The target is cystatin cpi-2 from Brugia malayi: LIHRREIPHMESKGQMQRGQVLLGGWQERSPEDNEILELLPSVLTKVNQQSNDEYHLMPIKLLNVSSQVVAGVKYKMEVQVARSECKKSASEQVNLKTCKKLEGHPDQVMTLEVWEKPWEDFLQVNILETKVLSSV

The starting antibody Fv, with each chain numbered sequentially, was: VH: EVQLVESGGGLVQPGGSLRLSCAASGFTFSDYNMNWVRQAPGKGLEWVSWIKRDSSRRYYADSVKGRFTISRDNAKNSLSLQMNSLRDEDTAVYYCARIERKGDHIAMDVWGQGTTVTVSS VL: DIQMTQSPSSVSASVGDRVTITCRASQGISDELAWYQQKPGKAPKFLIYADGTLDSGVPSRFSGSGSGTDFTLTISSLQPEDFATYYCLQYFSIPFTFGGGTKVEIK

This is the structural model for those sequences.
């Protein structure tokens, strides 16, 4: 239902920021928000831990993101990712920021649910959907 | 003797910038997450920003997001708050605070004395 | 954001009185709330978690309780040094939010 929890507003110009509370308590966020972009390497590290791919996936672009007020914060995001030249078989710790995109493979768009509680060193990532982008 | 000491406050015009610093001593600074909290004259406390002990995560109140940047230098035991595009409503005493963690509970168990920022046109 | 509504905004009481301060969260926050004391001209000081766990050195006349949305701080026998403003803080989710404060004045 309904109305999510009521947020009391003083009816006034300028106080009505942008964006409205979305259904289910989700709020649209900017995909250019540095607070969220800062999280992407850790999110992709979790994604890569769930994959049998020979190569580490690397983030290409955050396409959209919403957040939900829970213990910590939950995000729902669509991230464009690509295989990188960094192999999982390498024994060195991988830094996704320095990996280069592996050419010859189509990018993918992943829909992810991310739950973060940084004061508990907790990060959980569920892959909800993966779409391979057309090679056209 | 665990201590936090803020500095860098002062008078600035709207649209200006200031950088606050917080010097830590008496504890292993790199083990602790850190906060900035502010208090406008005659008003209550407002959480401003948080940074993880290794700088891997930062959070900001909506009122300062995009204008303020929290950072730390663990080698120098210092916390900083870069404040840009200052507004009248940013006038406040700014406190740095250490976050203590006890299981799933956290608290700001050590605070500095505060440094005053006045934004006046 | 989680809003914390603190009441009363102020209270006048005598030494020895029992004082109760409440905070109400706009949604459930489990027990992830902490109380702070601030004396005039001083930085805030952590007192107690919602589950009643006191900070080191805080007198046992302070007690905290609550879970979900409703939380209380109780001073069982008010002392002159308890003249201060008290704040609750929820740390259940980002952004962290304080209550508006309760000023305790001793008659």
């Amino acid at each position: 239902l309904i109305h999510r929890r009521e947020i009391p507003h003083m009816e006034s110009k300028g106080q009505m920021q942008r964006g409205q509370v979305l259904l289910g308590g989700w709020q649209e966020r900017s995909p250019e928000d540095n607070e969220i972009l800062e999280l992407l390497p850790s999110v992709l590290t979790k994604v890569n831990q769930q994959s049998n791919d020979e190569y580490h996936l690397m983030p290409i672009k955050l396409l959209n993101v919403s957040s939900q007020v829970v213990a910590g914060v939950k995000y729902k995001m669509e991230v464009q990712v690509a295989r990188s030249e960094c192999k999982k078989s390498a024994s060195e710790q991988v830094n996704l920021k320095t990996c280069k995109k592996l050419e010859g493979h189509p990018d993918q768009v992943m829909t992810l649910e991310v739950w973060e509680k940084p004061w508990e060193d907790f990060l959980q990532v569920n892959i909800l959907e993966t779409k391979v982008l057309s090679s056209v | 003797e665990v201590q936090l000491v803020e500095s860098g406050g002062g008078l600035v015009q709207p649209g200006g910038s200031l950088r606050l610093s917080c010097a830590a001593s008496g504890f292993t600074f790199s083990d602790y997450n850190m906060n900035w909290v502010r208090q406008a004259p005659g008003k209550g406390l407002e959480w401003v920003s948080w940074i993880k002990r290794d700088s891997s995560r930062r959070y900001y109140a909506d009122s300062v997001k995009g204008r303020f940047t929290i950072s730390r230098d663990n080698a120098k035991n210092s916390l900083s708050l870069q404040m840009n595009s200052l507004r009248d409503e940013d006038t406040a005493v700014y406190y740095c605070a250490r976050i203590e963690r006890k299981g799933d509970h956290i608290a700001m168990d050590v605070w500095g004395q505060g440094t005053t920022v006045t934004v006046s046109s | 954001d989680i809003q914390m509504t603190q009441s009363p905004s102020s209270v006048s009481a005598s030494v020895g009185d029992r004082v109760t301060i409440t905070c109400r969260a706009s949604q459930g926050i489990s027990d992830e709330l902490a109380w702070y004391q601030q004396k005039p001209g001083k930085a805030p000081k952590f007192l107690i978690y919602a589950d009643g766990t006191l900070d080191s050195g805080v007198p046992s006349r302070f007690s905290g309780s609550g879970s979900g949305t409703d939380f209380t701080l109780t001073i069982s026998s008010l002392q002159p040094e308890d003249f201060a403003t008290y704040y609750c803080l929820q740390y259940f989710s980002i952004p962290f939010t304080f209550g508006g404060g309760t000023k305790v004045e001793i008659k």

Every structure and outcome here was predicted by computation, and none was measured in an assay.

The first round put heavy p.Arg58Thr into the binder and gave what was likely a poorer binder than the start. In CDR-H2, Arg58 had held target Glu38 through a backbone hydrogen bond and a salt bridge. Threonine kept the backbone bond but offered only a neutral hydrogen bond in place of the charge pair, and light Ile94 came away from target Trp119. Either loss may have mattered in this setting. The starting sequence remained the working design.

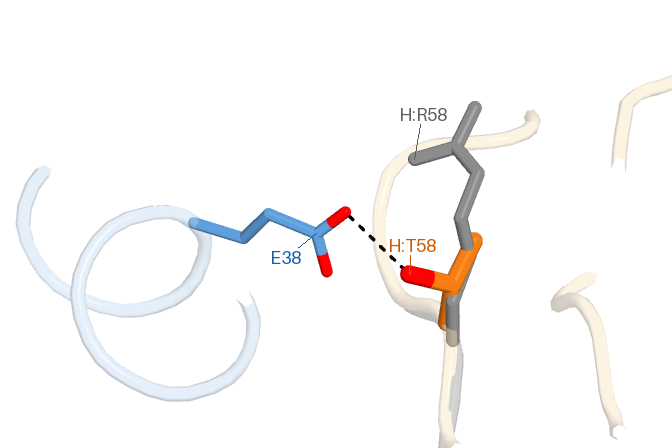
Heavy p.Arg58Thr beside target Glu38, with the old side chain in gray, the new one in orange and the target in blue. In every panel, a dashed line is a polar contact in that particular model; the discussion ignores those that don't recur across predictions.

Taken on its own, light p.Glu32His appeared to be binding-neutral in the prediction. This CDR-L1 glutamate had sat near the like charge of target Glu120, whereas histidine made no lasting contact. Any relief from repulsion may have been offset, since light Ile94 and Phe96 both lost their packing against target Trp119. Glu32 stayed.

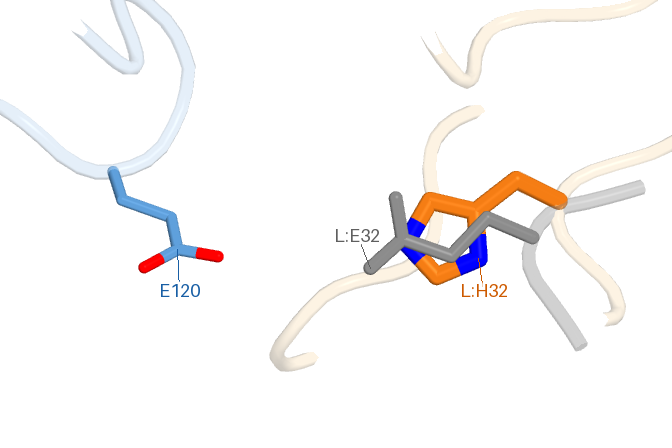
Light p.Glu32His with target Glu120.

What heavy p.Asn33His/light p.Phe96Met did, basically, was boost predicted binding. In CDR-H1, Asn33 had only grazed target Trp119, while histidine formed a hydrogen bond to target Asp121. In CDR-L3, methionine lay against Trp119 as phenylalanine had. Around it, the backbone of light Tyr91 gained a hydrogen bond to Trp119 and light Ile94 settled against target Gly72, while heavy Tyr59 added packing with target Glu116. This round alone could not divide the credit, and both substitutions entered the working design.

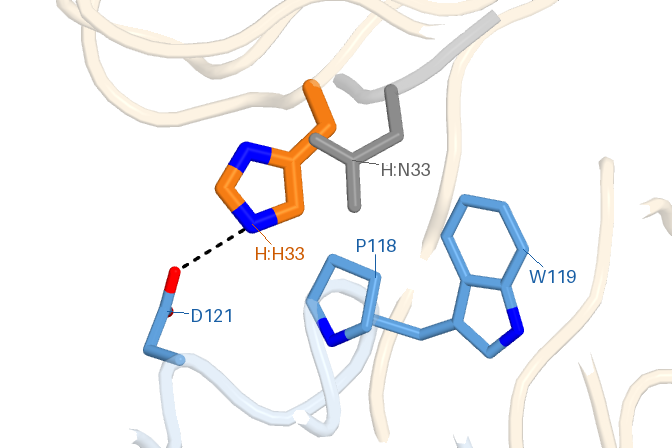
Heavy p.Asn33His with target Pro118, Trp119 and Asp121.

The computed binding call for the reversion light p.Met96Phe was a loss. Phenylalanine still met target Trp119, but the new contacts of light Tyr91, light Ile94 and heavy Tyr59 disappeared. Because heavy His33 was unchanged, this round isolated a contribution from the methionine. My reading is that its flexible side chain fitted around the indole in a way that a rigid ring could not, letting the rest of CDR-L3 seat itself. Met96 was retained.

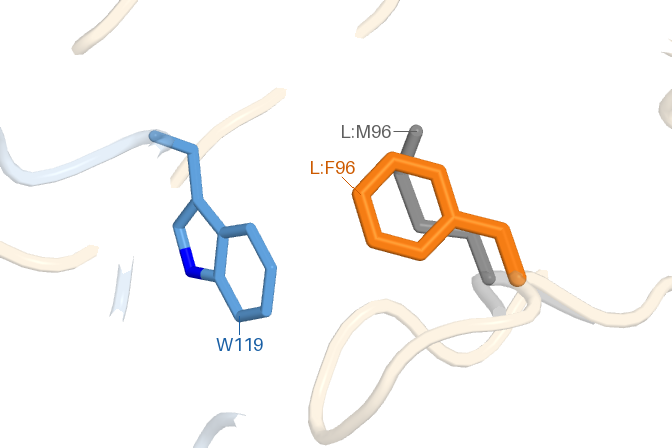
Light p.Met96Phe with target Trp119.

Heavy p.His33Gly/light p.Met96Phe left the Fv a weaker binder in the model. Glycine, having no side chain, gave up the hydrogen bond to target Asp121. Phenylalanine again touched target Trp119, with the same surrounding losses as in the previous round, and new hydrogen bonding from heavy Asp104 to target His3 did not compensate. Since the reversion was unfavorable by itself, the cost of removing heavy His33 remained unclear. Neither substitution was kept.

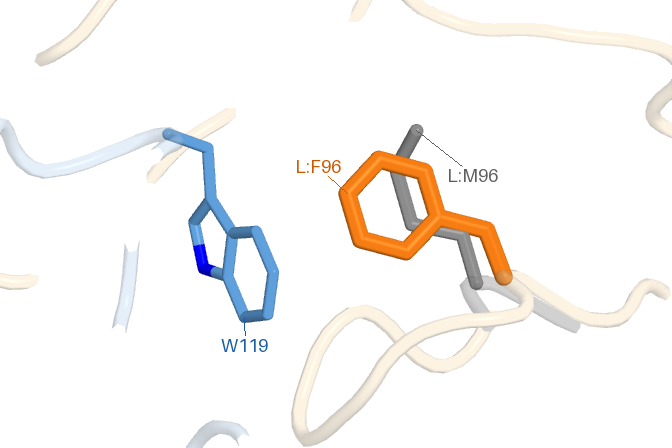
Light p.Met96Phe, one of the paired substitutions, with target Trp119.

With heavy p.Arg101Lys, the Fv was likely a slightly better binder than the working design. The CDR-H3 arginine had hydrogen-bonded to the backbone of target Trp119 and Glu120 and rested against Glu120, whereas lysine only brushed those residues. The positive charge was conserved, but the contacts do not explain the small gain. Lys101 was carried forward.

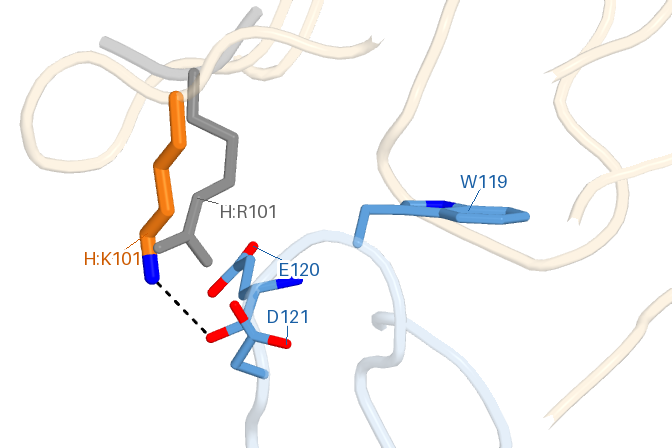
Heavy p.Arg101Lys with target Trp119, Glu120 and Asp121.

By itself, heavy p.Tyr59Lys appeared to disfavor modelled binding. The CDR-H2 tyrosine had lain against target Glu35 and Pro118 and hydrogen-bonded to Glu116. Lysine still touched Glu35 and Pro118, formed salt bridges with Glu35 and Glu116, and hydrogen-bonded to target Tyr75. That looks attractive on an acidic patch, but a partly buried charge is costly to strip of water, and the flat ring probably filled the space better. Tyr59 stayed.

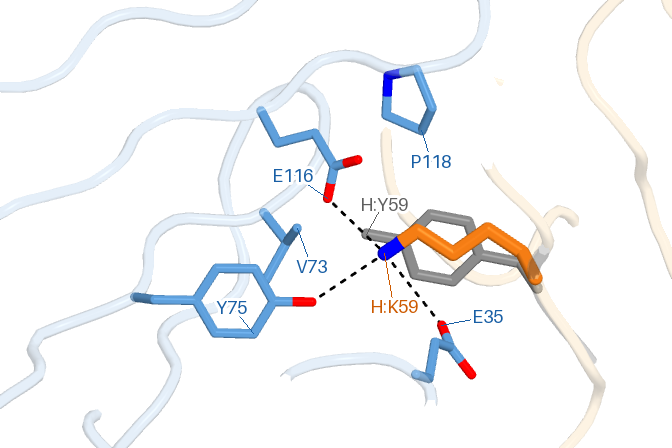
Heavy p.Tyr59Lys among target Glu35, Val73, Tyr75, Glu116 and Pro118.

In essence, heavy p.Ser56Tyr left predicted binding as it was. Serine at this CDR-H2 position had scarcely reached target Glu38, and the longer tyrosine found a hydrogen bond to target Ser42. Meanwhile Glu38 lost its salt bridge with heavy Arg57 and its hydrogen bond to the backbone of heavy Arg58. It looked like an even trade, and the substitution was not adopted.

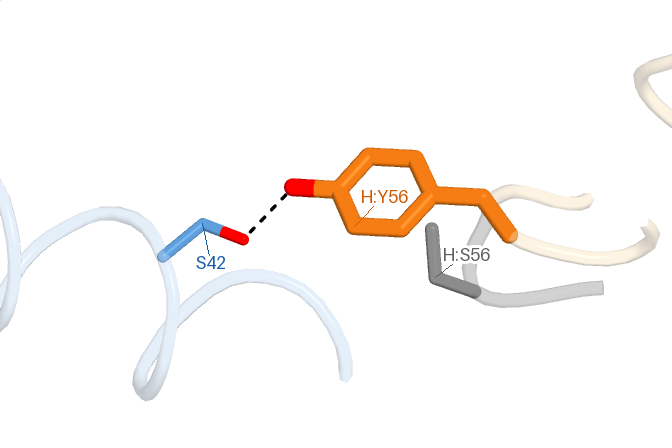
Heavy p.Ser56Tyr with target Ser42.

For light p.Ser93Tyr, the predicted binding call was a large loss. The small CDR-L3 serine had made only glancing contact with target Val69, Val70, Gly72 and Trp119. Tyrosine pressed against Val69, Gly72 and Val73, but its neighbor, light Ile94, lost both its main-chain hydrogen bond with Gly72 and its packing against target Pro118. The ring probably wedged the two loops apart, at a cost that extra hydrophobic contact could not repay. Ser93 was retained.

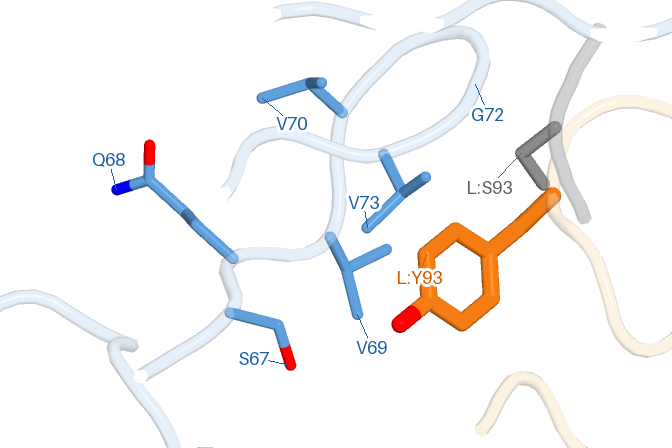
Light p.Ser93Tyr with target Ser67, Gln68, Val69, Val70, Gly72 and Val73.

Light p.Tyr91Trp/p.Phe92Tyr left the Fv an about equally good binder by prediction. Position 91 of CDR-L3 bonded to target Trp119 through its backbone, which tryptophan did just as tyrosine had. At position 92, tyrosine preserved the packing against target Val70 and Ala71 and the main-chain bond with Gly72, and it added a hydrogen bond to the Ala71 backbone. The existing contacts survived these aromatic exchanges, but neither was taken forward.

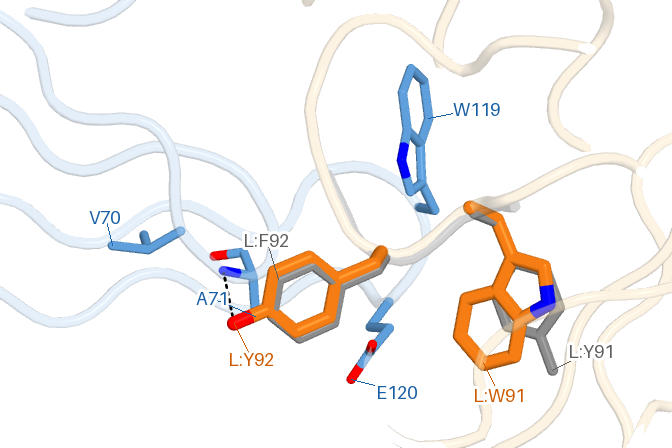
Light p.Tyr91Trp/p.Phe92Tyr with target Val70, Ala71, Trp119 and Glu120.

Carrying heavy p.Arg58Thr/light p.Phe92Tyr, the binder was likely on par with the working design. Threonine again replaced the salt bridge to target Glu38 with a hydrogen bond, and tyrosine again reached the backbone of target Ala71. Nearby, light Ser93 gained a backbone hydrogen bond to target Trp119 as light Ile94 lost its bond with target Gly72. The penalty of the first round did not recur, though either the tyrosine or the changed background could have been responsible. The working design was unchanged.

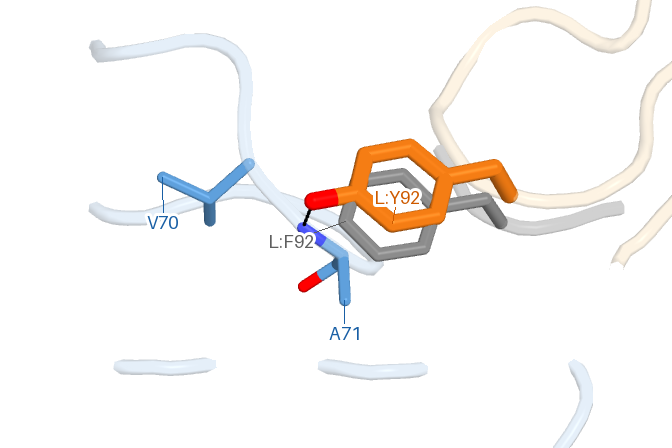
Light p.Phe92Tyr, one of the paired substitutions, with target Val70 and Ala71.

Taken alone, light p.Gln27Ile appeared to favor binding in the model. In the working design, this CDR-L1 glutamine had only skimmed target Val69, whereas isoleucine packed against it. No other contact changed, so the simplest inference is that a branched hydrocarbon covered the valine better than a polar amide did. Ile27 joined the working design.

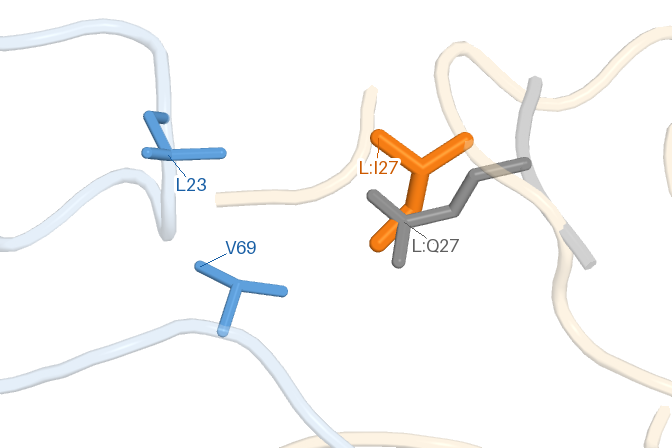
Light p.Gln27Ile with target Leu23 and Val69.

What light p.Phe92Tyr did on its own was leave expected binding about where it stood. The ring stayed against target Val70 and Ala71, the main-chain bond with Gly72 held, and the hydrogen bond to the Ala71 backbone reappeared. Elsewhere some heavy-chain packing was lost, and heavy Asp104 and light Glu32 came close to the like charge of target Glu120. A hydroxyl that merely exchanges water for a protein partner often gains little, which would fit each round that included this tyrosine. Phe92 stayed.

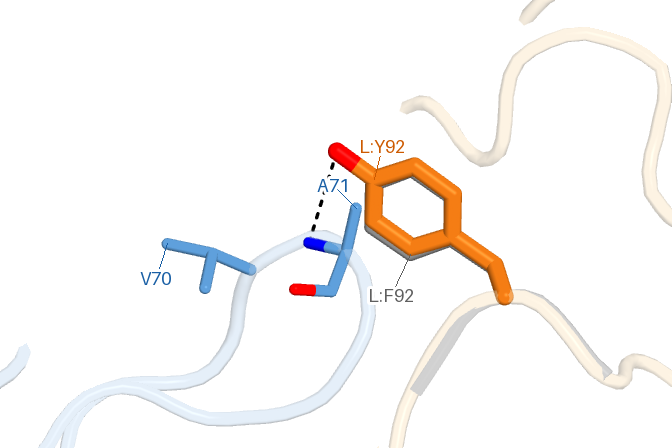
Light p.Phe92Tyr with target Val70 and Ala71.

The modelled binding call for heavy p.Trp50Ile was no change. The CDR-H2 tryptophan had spanned target Pro118 and Trp119, while the smaller isoleucine reached only Trp119. Heavy Lys52 picked up Pro118, packing against it and hydrogen-bonding to its backbone. That may have compensated for the missing ring and for the looser hold of heavy Arg57 and Arg58 on target Glu38. Trp50 was kept.

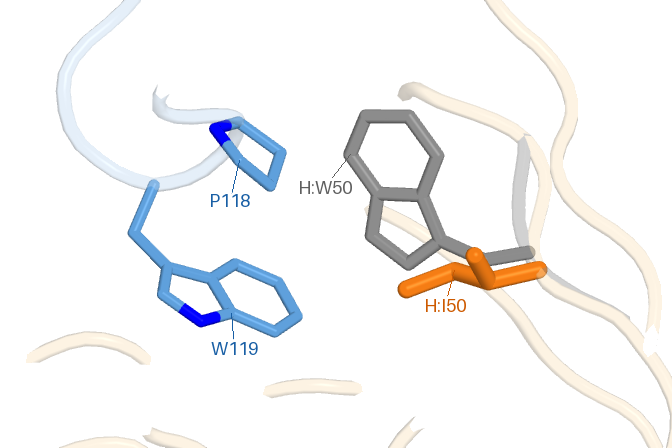
Heavy p.Trp50Ile with target Pro118 and Trp119.

Heavy p.Arg58Thr/light p.Glu32Tyr left a binder predicted to be about as good as before. Threonine hydrogen-bonded to target Glu38 and kept the backbone bond, but lacked the arginine's packing and salt bridge. Light Glu32 had made no stable contact, and tyrosine only grazed target Ala71, Lys117 and Glu120. Heavy His33 and Lys101 gained hydrogen bonds to target Asp121 and the Glu120 backbone, respectively, while heavy Arg57 and Tyr60 lost contacts with target Glu35. These shifts may have cancelled, and neither substitution was adopted.

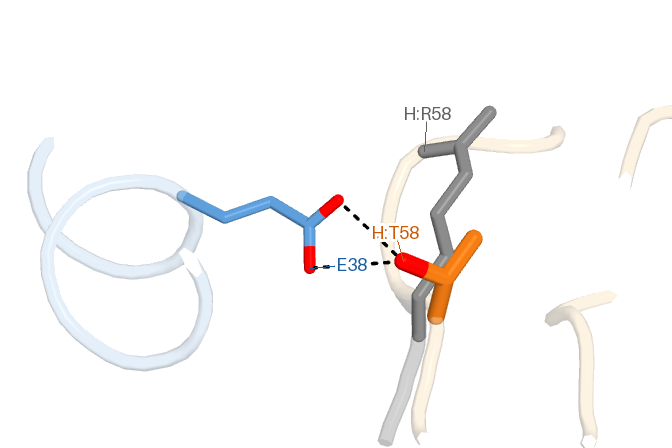
Heavy p.Arg58Thr with target Glu38.

With heavy p.Ile99Met, the binder was likely level with the working design. Both side chains at this CDR-H3 position lay against target Trp119, suggesting that either aliphatic shape would serve. Among the surrounding changes, target Asp121 gained a hydrogen bond from heavy His33 and lost its salt bridge with heavy Lys52. Ile99 stayed.

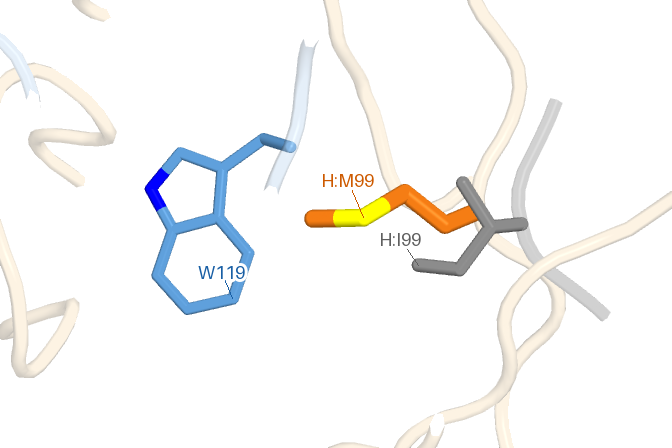
Heavy p.Ile99Met with target Trp119.

The best design overall combined heavy p.Asn33His/p.Arg101Lys with light p.Gln27Ile/p.Phe96Met. It was predicted to be a far better binder than the start, although confidence in its modelled interface was only moderate.

Its sequence was: VH: EVQLVESGGGLVQPGGSLRLSCAASGFTFSDYHMNWVRQAPGKGLEWVSWIKRDSSRRYYADSVKGRFTISRDNAKNSLSLQMNSLRDEDTAVYYCARIEKKGDHIAMDVWGQGTTVTVSS VL: DIQMTQSPSSVSASVGDRVTITCRASIGISDELAWYQQKPGKAPKFLIYADGTLDSGVPSRFSGSGSGTDFTLTISSLQPEDFATYYCLQYFSIPMTFGGGTKVEIK

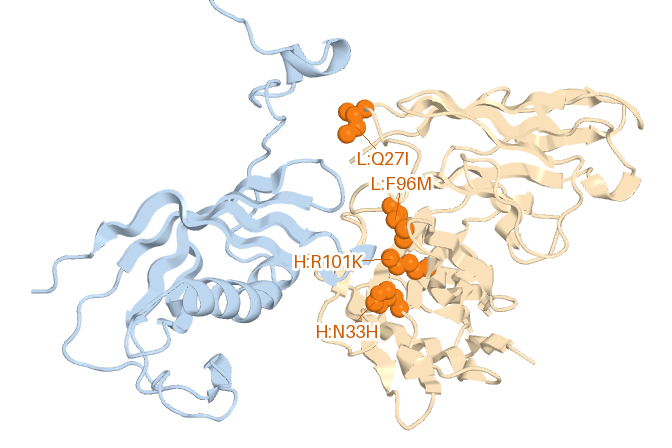
The whole final complex, with the target in pale blue, the binder in pale orange and the side chains that differ from the start as orange spheres.

Against this target, the predictions favor a largely hydrophobic cradle for target Pro118 and Trp119. Here it came from heavy Trp50, Ile99, Lys101 and Ile106 with light Ile94 and Met96, while the backbone of light Tyr91 hydrogen-bonded to Trp119. Light position 96 did better with flexible methionine than with phenylalanine, whereas heavy positions 50 and 99 each tolerated another hydrophobic residue. Lysine had a slight edge over arginine at heavy 101. The benefit of heavy His33 was never isolated, and its bond to target Asp121 was absent from the final model.

Along the target loop from Val69 to Gly72, the predictions favor nonpolar cover and a close backbone approach. That means light Ile2 and Ile27 on Val69, an aromatic ring at light 92, and a small residue at light 93, between the main-chain bonds that light 92 and 94 make with Gly72.

The target's acidic residues were met by basic ones on the heavy chain: Lys52 and Arg53 at Asp121, Arg57 at Glu38 and Glu116, Arg58 at Glu38, and Lys65 at Asp33 and Glu35. Arginine is the safer choice at heavy 58, although threonine was tolerated in combinations, and extra hydrogen bonds from tyrosine at heavy 56 or light 92 brought no predicted gain. The models argue against trading the ring of heavy Tyr59 for lysine, against restoring phenylalanine at light 96, and most strongly against a bulky ring at light 93.